Engineer: The target is peptidase P60 from Rhizobium: MSAAGERIVAVAETWIGTPYRHQGATRGIGCDCIGLIRGIWRELYGEEPEPVAPYAPDWAERGGEDRLLVAGIRLFGPALGVGQMQPGDLLLFRWRPDTMVKHAGILAGPSHFIHAYEQMAVTRSVLVPSWRRKIAAVHRFPTARDEGQSPASK

The starting nanobody, numbered sequentially along its chain, is: QVQLVESGGGSVQAGGSLRLSCAASGTASKLNTFGWFRQAPGKEREGVAALNKLHESTYYADSVKGRFTVSLDNAKNTVYLQMNSLKPEDTALYYCAASPYISLRPFLPSKYSYWGQGTQVTVSA

Folding the sequences together gives this model.
């Protein structure tokens, strides 16, 4: 596990037990799946990823665009292949192949991930085959140039 | 809780080299981003080079790219700036800065929590 991945998992673990709350993003008080990711982002980078507009509980199902998938690419860069995933990576899930991305979590180890699950709390879940099949995208938390490039890069 | 101490400044002729050091003490293991800034008399402070520890990424201002190299010795919590092919316009007070956060804008001074006192670099023609 990379040093960055270890740090991200450690941060995510401090959120375990946070109650589920629509649009929440506050450790220990309440968060939804997006709020968990936003909370981890704040702890890593010291700032919000982007302004958050209010959204309805069925937000993922309303528009014609796959909003979480698009946001993942915008904030984190191009998606990685599933075979490249490592602890600390963002996992985006869709419930069926013909639906939009609706859920998010953090890979926490070879067989576990951390997520805010509706009507529960932030929890560690086993990444069983049925969950693995729902993975729609994998993203790595960014650095300033989307890279670990050589000193000659800017 | 974190203190940064620069060293290695001095005078050199154009074309020469210097290596600056920045030793971090205190809770230095929590630091993730290190930056080198410089300020010449009558000018604004500008970012020179930066390093993101967790991703092992480095960043350089265009004016120093190819001439300067930033590096980190994790065991010593010490950041270095190797400055080669120095020019008179590199003359400035050089500052080390650090942040506990991963920086997405490594040349923005407001993103750094800790600052050193500065070390003078003077390059004569």
């Amino acid at each position: 596990m990379s040093a960055a991945g270890e740090r991200i998992v450690a941060v995510a673990e401090t959120w375990i037990g946070t109650p589920y709350r629509h649009q929440g993003a506050t450790r220990g008080i309440g968060c939804d799946c997006i709020g968990l990711i936003r909370g981890i982002w704040r702890e890593l980078y010291g700032e919000e990823p982007e302004p958050v507009a209010p959204y309805a509980p069925d937000w993922a199902e309303r528009g014609g665009e796959d909003r979480l998938l698009v946001a993942g690419i915008r904030l984190f860069g191009p998606a990685l292949g599933v075979g490249q995933m490592q602890p600390g990576d963002l996992l985006l899930f869709r419930w069926r192949p013909d639906t939009m991305v609706k859920h998010a979590g953090i890979l926490a180890g070879p067989s576990h991930f951390i997520h805010a699950y509706e009507q529960m709390a932030v929890t560690r879940s086993v990444l069983v085959p049925s969950w693995r099949r729902k993975i729609a995208a994998v993203h790595r938390f960014p650095t300033a140039r989307d890279e670990g490039q050589s000193p000659a890069s800017k | 809780q974190v203190q940064l101490v620069e060293s290695g400044g001095g005078s050199v002729q154009a074309g020469g080299s210097l290596r600056l050091s920045c030793a971090a003490s205190g809770t230095a293991s929590k630091l993730n981003t290190f930056g080198w800034f410089r300020q010449a008399p009558g000018k604004e402070r500008e970012g020179v080079a930066a390093l993101n520890k967790l991703h092992e990424s480095t960043y350089y201002a265009d004016s120093v790219k190819g001439r300067f190299t930033v590096s980190l010795d994790n065991a010593k919590n010490t950041v270095y700036l190797q400055m080669n092919s120095l020019k008179p316009e590199d003359t400035a007070l050089y500052y080390c800065a650090a942040s506990p956060y991963i920086s997405l804008r490594p040349f923005l001074p407001s993103k750094y929590s800790y600052w050193g006192q500065g070390t003078q670099v003077t390059v004569s023609a």

Analyst: All structures here are computer models, and the effects on binding are predicted from them rather than measured.

Engineer: Is the variant with L54F, Y59R and R105Y worth pursuing for binding?

Analyst: No, it is predicted to bind worse than the starting design, our template. In CDR2, L54 rests against target A3 and R7, which phenylalanine only grazes. Y59R trades hydrogen bonds to target T143 and the A144 backbone for one to the R145 backbone. In CDR3, Y105 adds contacts with target R145 and P151, while the pose shifts and binder L104 leaves T143 for R145. The new contacts apparently don't repay the losses, though no single mutation can be blamed.

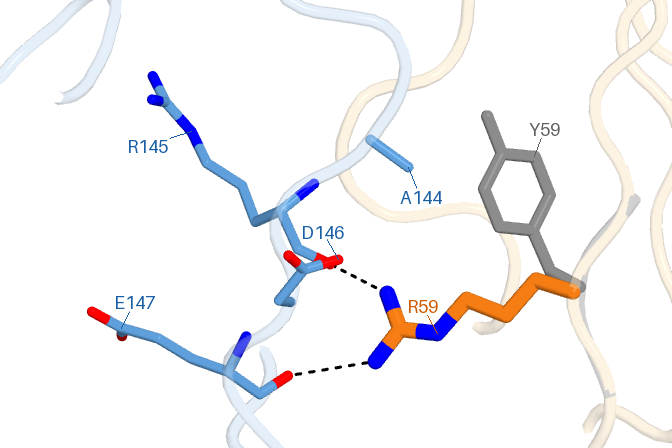
Y59R near target A144, R145 and D146, with the old binder laid onto the new pose, the old side chain gray, the new one orange and target residues blue. Only one of the repeated predictions is pictured each time, with dashes for its possible hydrogen bonds; the description keeps to bonds found in a majority of the models.

Engineer: Does the P106R variant hold on to the target more tightly?

Analyst: Seemingly not; its predicted grip loosens. Proline and arginine at this CDR3 position both lie against target A144, but the pose moves. Binder L104 gains contacts with A144 and R145, while binder Y59 loses its hydrogen bond to A144 and its packing on R145. Proline's rigidity may help keep the loop in shape.

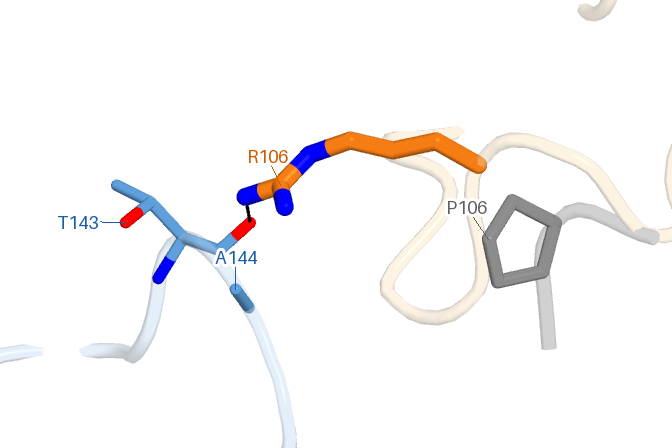
P106R beside target T143 and A144.

Engineer: Label the variant with N52K, I102M and L104W as gain, loss or neutral for binding.

Analyst: A large predicted loss, with no reliable pose. In the template, N52 in CDR2 has no consistent contact. I102 in CDR3 lies against target L44 and Y45 and makes a backbone hydrogen bond with L44, while L104 nestles among target W41, Y45, P142 and T143. Tryptophan may be too bulky there, but the three effects can't be separated.

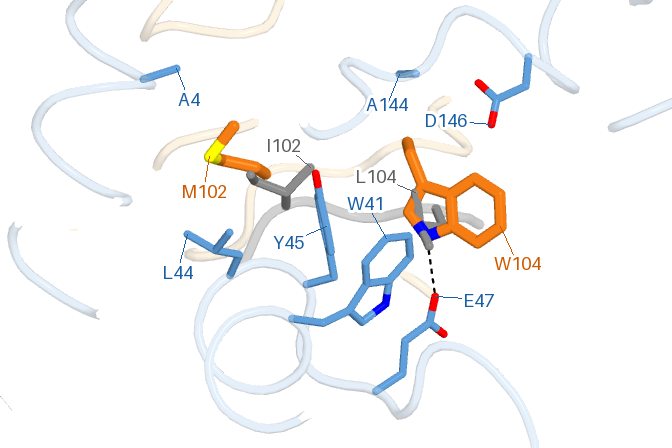
L104W and I102M with target W41, L44 and Y45.

Engineer: Is combining Y101W, I102S and L104R worth pursuing?

Analyst: No, predicted binding is far worse, and the model again finds no dependable placement. Y101 in CDR3 normally covers target E43 through G46. This variant enlarges that ring, shrinks I102 and puts a charge into L104's largely nonpolar site. Any of these could disrupt the fit.

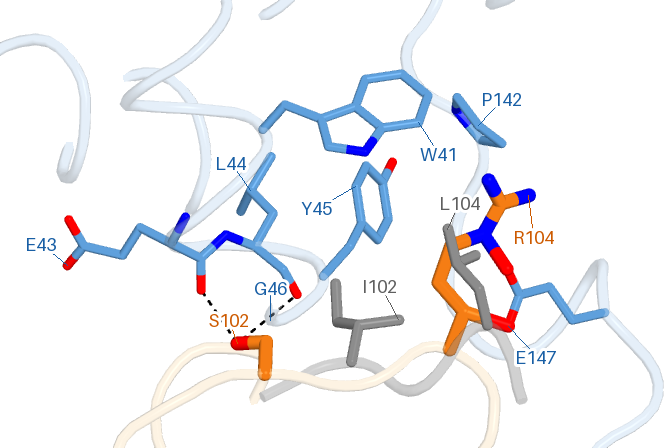
L104R and I102S with target W41, L44, Y45 and P142.

Engineer: Does L104E alone give a tighter hold?

Analyst: Seemingly not; the predicted grip is much weaker, and the pose is uncertain. This isolates position 104. Leucine suits the rings of target W41, Y45 and P142, whereas glutamate would probably have to shed water there without finding a compensating charge.

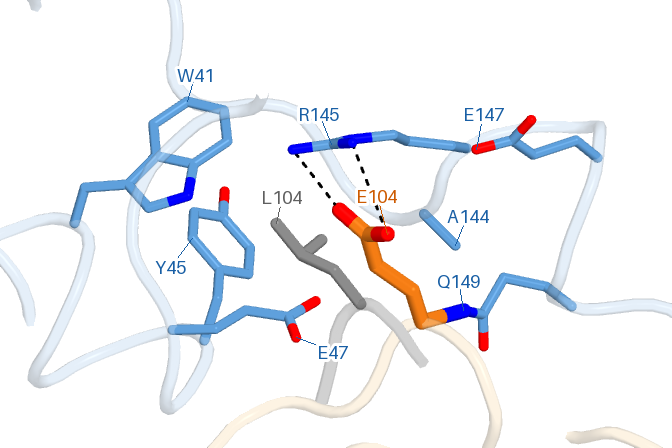
L104E with target W41, Y45 and E47.

Engineer: How would you label N32G, Y101W and L104Y together?

Analyst: As a large predicted loss, without a trustworthy pose. N32 in CDR1 only brushes target R7, so glycine removes little direct contact, though it could loosen the loop. The other mutations enlarge two well-packed CDR3 side chains. Crowding is plausible, but there is no reliable structure to confirm it.

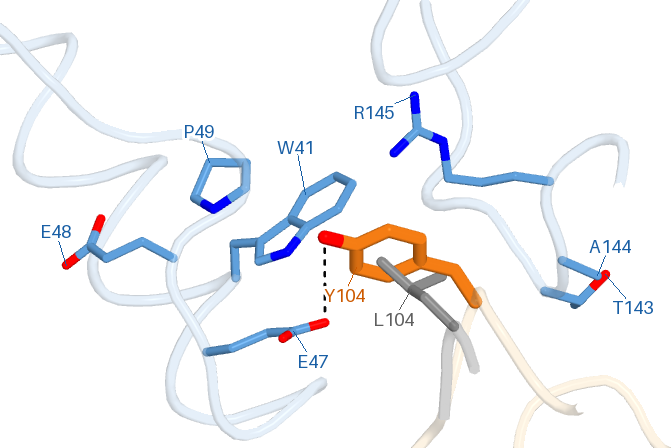
L104Y with target W41, T143 and A144.

Engineer: Is the Y101G variant worth pursuing?

Analyst: No, it is expected to bind far worse, and no convincing pose emerges. Glycine removes the ring that spans target E43, L44, Y45 and G46, and makes the backbone more flexible. Since this one mutation is enough, Y101 looks like an anchor.

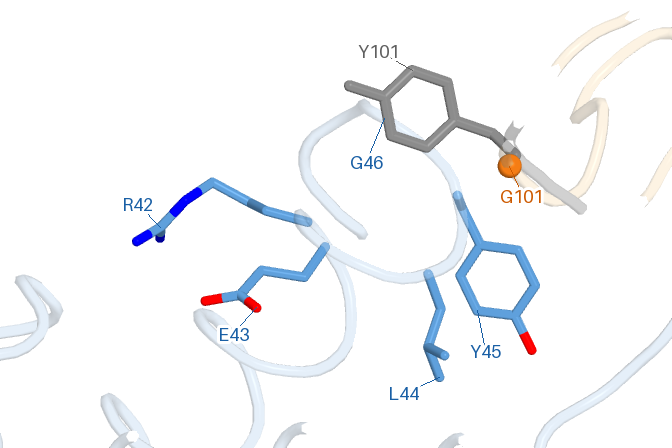
Y101G near target E43 through G46, with the variant laid onto the earlier design's pose.

Engineer: Does the F107W variant grip more tightly?

Analyst: Seemingly not; the modelled hold weakens. F107 in CDR3 has no lasting contact, while tryptophan lies against target Q149 and P151 and hydrogen-bonds to the Q149 backbone. However, the pose shifts, and binder Y59 loses its hydrogen bond to A144 and its packing on A144 and R145. That seems a poor exchange.

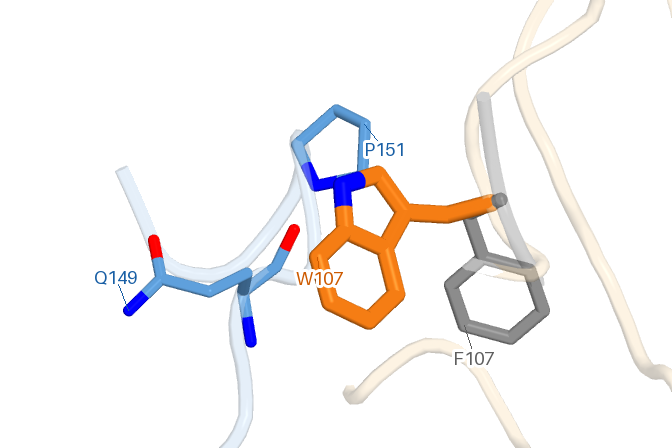
F107W near target Q149 and P151, with the old binder laid onto the new pose.

Engineer: Is S57K a gain, a loss or neutral?

Analyst: A predicted gain, so this variant becomes the template. Serine and lysine at this CDR2 position both make only glancing contact with target T143, and the pose shifts. A positive charge might suit the nearby acidic D146 and E147 of the target, but the contacts don't explain the improvement.

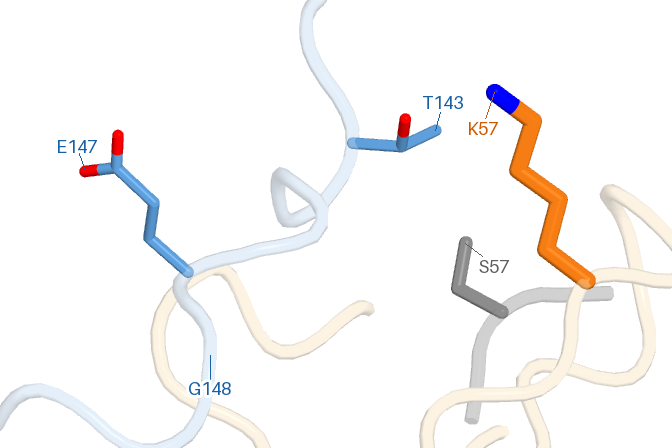
S57K with target T143, E147 and G148.

Engineer: On that template, is Y59R by itself worth pursuing?

Analyst: No, it is predicted to bind far worse. Tyrosine lies against target A144 and R145 and hydrogen-bonds to the A144 backbone. Arginine offers only a hydrogen bond to the R145 backbone, and as the pose moves, binder F107 loses a contact it has with target Q149 in this template. The ring's packing probably matters, and a positive charge beside R145 may be unwelcome.

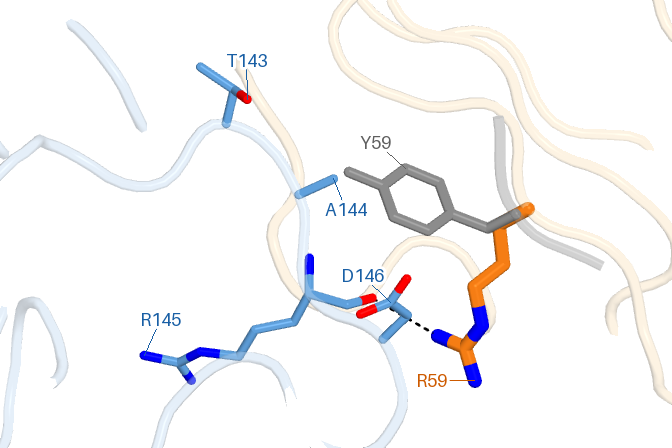
Y59R with target T143, A144, R145 and D146.

Engineer: Does the variant with N32E, H55F and S99R hold on more tightly?

Analyst: Seemingly yes; predicted binding improves, and all three enter the template. Two positions without consistent contacts now reach the target: E32 forms a salt bridge with target R7, and R99 in CDR3 hydrogen-bonds to the backbone of target Y45. In CDR2, F55 keeps histidine's contacts with target A4 and T143, using a less polar ring. The pose shifts, and binder F107 leaves Q149. Each mutation could be helping, so the credit stays with the set.

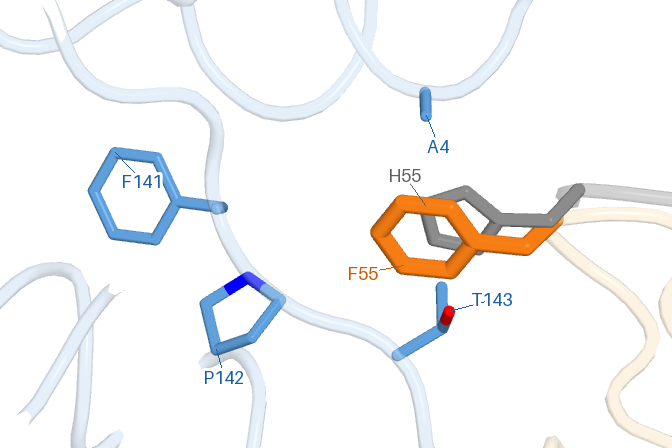
H55F with target A4, F141, P142 and T143.

Engineer: What label does N52Q get?

Analyst: Neutral in the prediction, so the template keeps N52. Asparagine has no regular partner, while the longer glutamine hydrogen-bonds to the backbone of target T143, with a shift in pose. That bond may merely replace one to water.

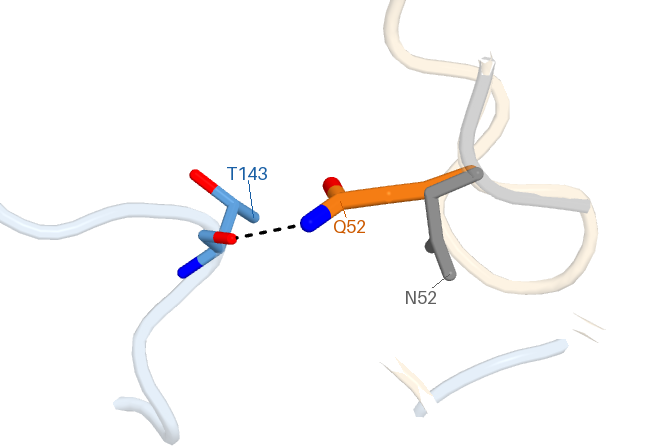
N52Q beside target T143.

Engineer: Is the Y101V variant worth pursuing?

Analyst: No, predicted binding is worse. Valine keeps tyrosine's contacts with target Y45 and G46 but loses E43 and L44, and the pose moves. Together with the glycine result, this suggests the site needs a side chain broad enough to cover the whole stretch.

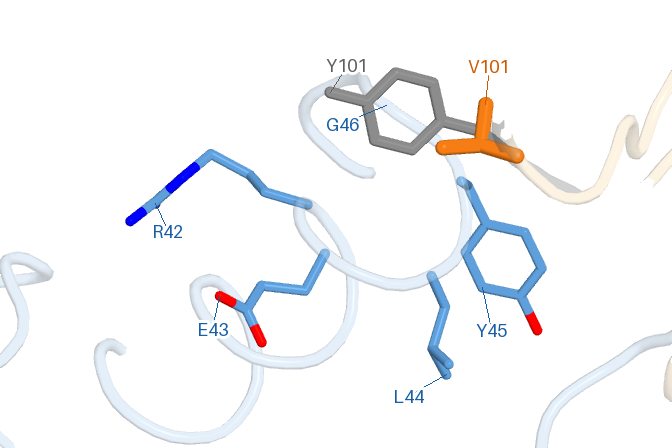
Y101V with target E43, L44, Y45 and G46.

Engineer: Do L104F and F107Y together tighten the hold?

Analyst: Seemingly not; the predicted grip loosens greatly. F104 retains all of leucine's partners and adds target A144, while binder P106 loses its contact with A144. Y107 just skims target S150, where phenylalanine had no stable contact. The larger ring at 104 may displace its neighbor, but these changes hardly explain so large a drop, and neither mutation is isolated.

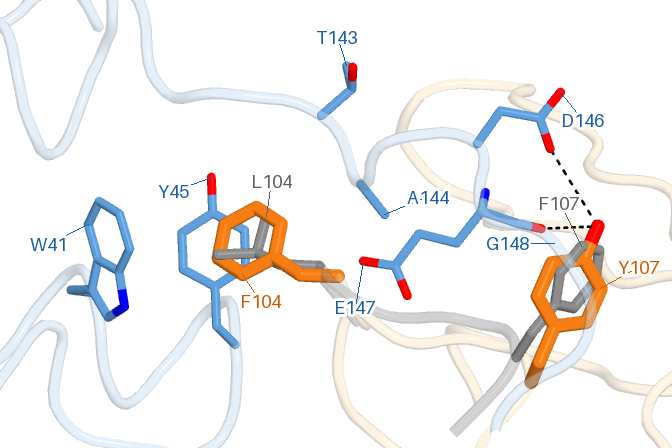
L104F and F107Y with target W41, Y45, T143 and A144.

Engineer: Label the N52L and I102T pair as gain, loss or neutral.

Analyst: A predicted gain, and both join the template. L52 settles against target T143, which asparagine did not reliably touch. T102 gives up isoleucine's packing on target L44, but keeps the backbone hydrogen bond to it and the contact with Y45. Nonpolar contact at 52 may be useful, and threonine's branched shape may preserve the loop's conformation, though their separate contributions are unknown.

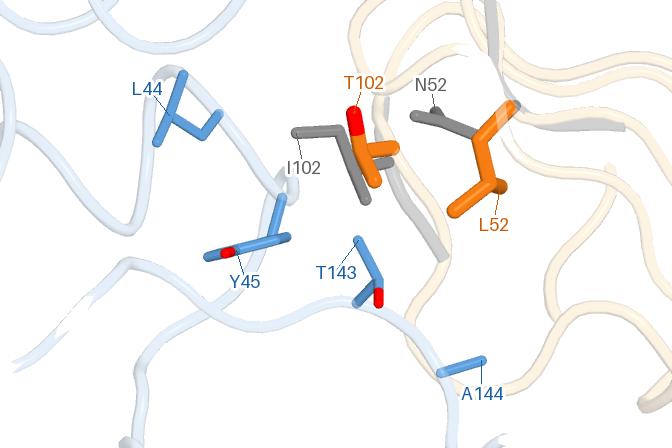
I102T and N52L with target L44, Y45, T143 and A144.

Engineer: Is the L108Y variant worth pursuing?

Analyst: Not for binding; the prediction is about unchanged, so L108 stays. Leucine at this CDR3 position has no persistent contact, whereas tyrosine lies against target A152. Binder P109 also meets target S153, and binder S110 makes a backbone hydrogen bond with K154. These partners are at the very end of the target chain, which may be too mobile to add much.

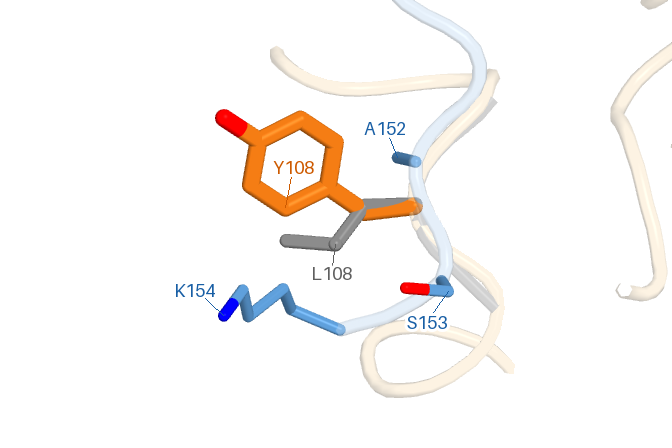
L108Y with target A152, S153 and K154.

Engineer: Does the variant with L54D, Y101D and K111M hold on more tightly?

Analyst: Seemingly not; it is predicted to be far weaker. L54's packing on target A3, A4 and R7 disappears, as does Y101's on E43 through G46, and the salt bridge from K111 in CDR3 to target E47. None of the replacements makes a lasting contact, and in the shifted pose binder K57 comes away from T143. Short, charged aspartates seem poor substitutes for packing side chains, and methionine cannot form a salt bridge, but the loss can't be apportioned.

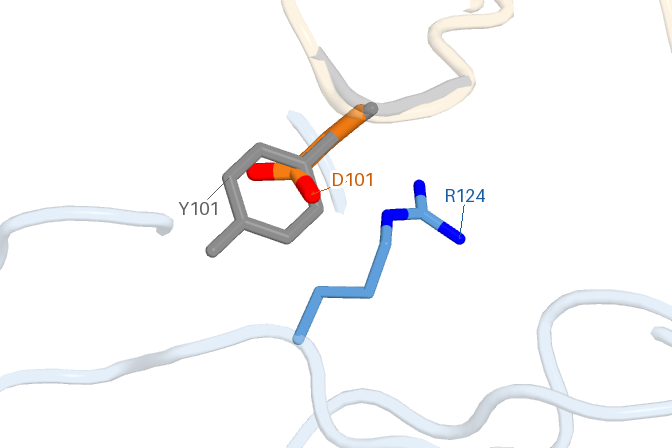
Y101D with target R124, the old binder laid onto the new pose.

Engineer: Which design is best overall?

Analyst: The template carrying N32E, N52L, H55F, S57K, S99R and I102T: QVQLVESGGGSVQAGGSLRLSCAASGTASKLETFGWFRQAPGKEREGVAALLKLFEKTYYADSVKGRFTVSLDNAKNTVYLQMNSLKPEDTALYYCAARPYTSLRPFLPSKYSYWGQGTQVTVSA

It is predicted to bind far better than the starting design, and its modelled interface is confident. There, binder K57 hydrogen-bonds to target T143 and forms a salt bridge with D146, while binder F107 rests on target P151.

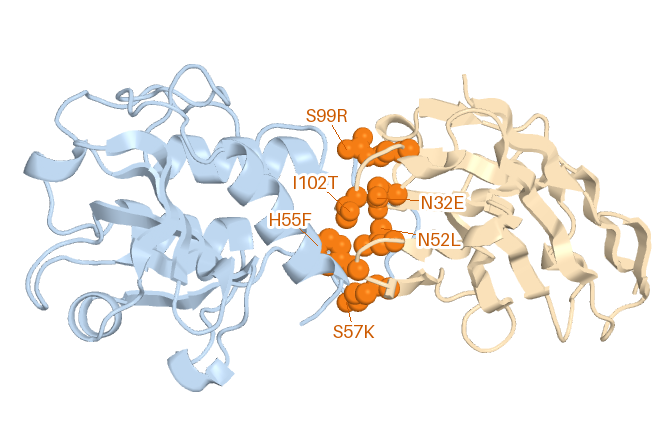
The whole final complex, with the target pale blue, the binder pale orange and side chains that differ from the start shown as orange spheres.

Engineer: What does this target want from a binder?

Analyst: The predictions favor a CDR3 that covers the target's helix end around W41 to G46. That means a broad tyrosine at binder position 101, a backbone hydrogen bond from 102 to target L44, and leucine at 104 among target W41, Y45, P142 and T143. Proline at 106 appears to support this arrangement.

In CDR2, they favor tyrosine at 59 against target A144, and the best design has nonpolar side chains at 52, 54 and 55 facing target A3, A4 and T143. Around these, it pairs opposite charges: binder E32 with target R7, K57 with D146, and K111 with E47. Binder R99 adds a hydrogen bond to the target's Y45 backbone. Of these added residues, only K57 has a predicted benefit shown on its own.

The predictions argue against shrinking 101, putting glutamate at 104, or placing arginine at 59 or 106. Larger rings at 104 also fare badly, though always alongside other mutations. Extra contacts with the target's tail, from Q149 onward, bring no predicted gain in these variants and are not worth disturbing Y59 for.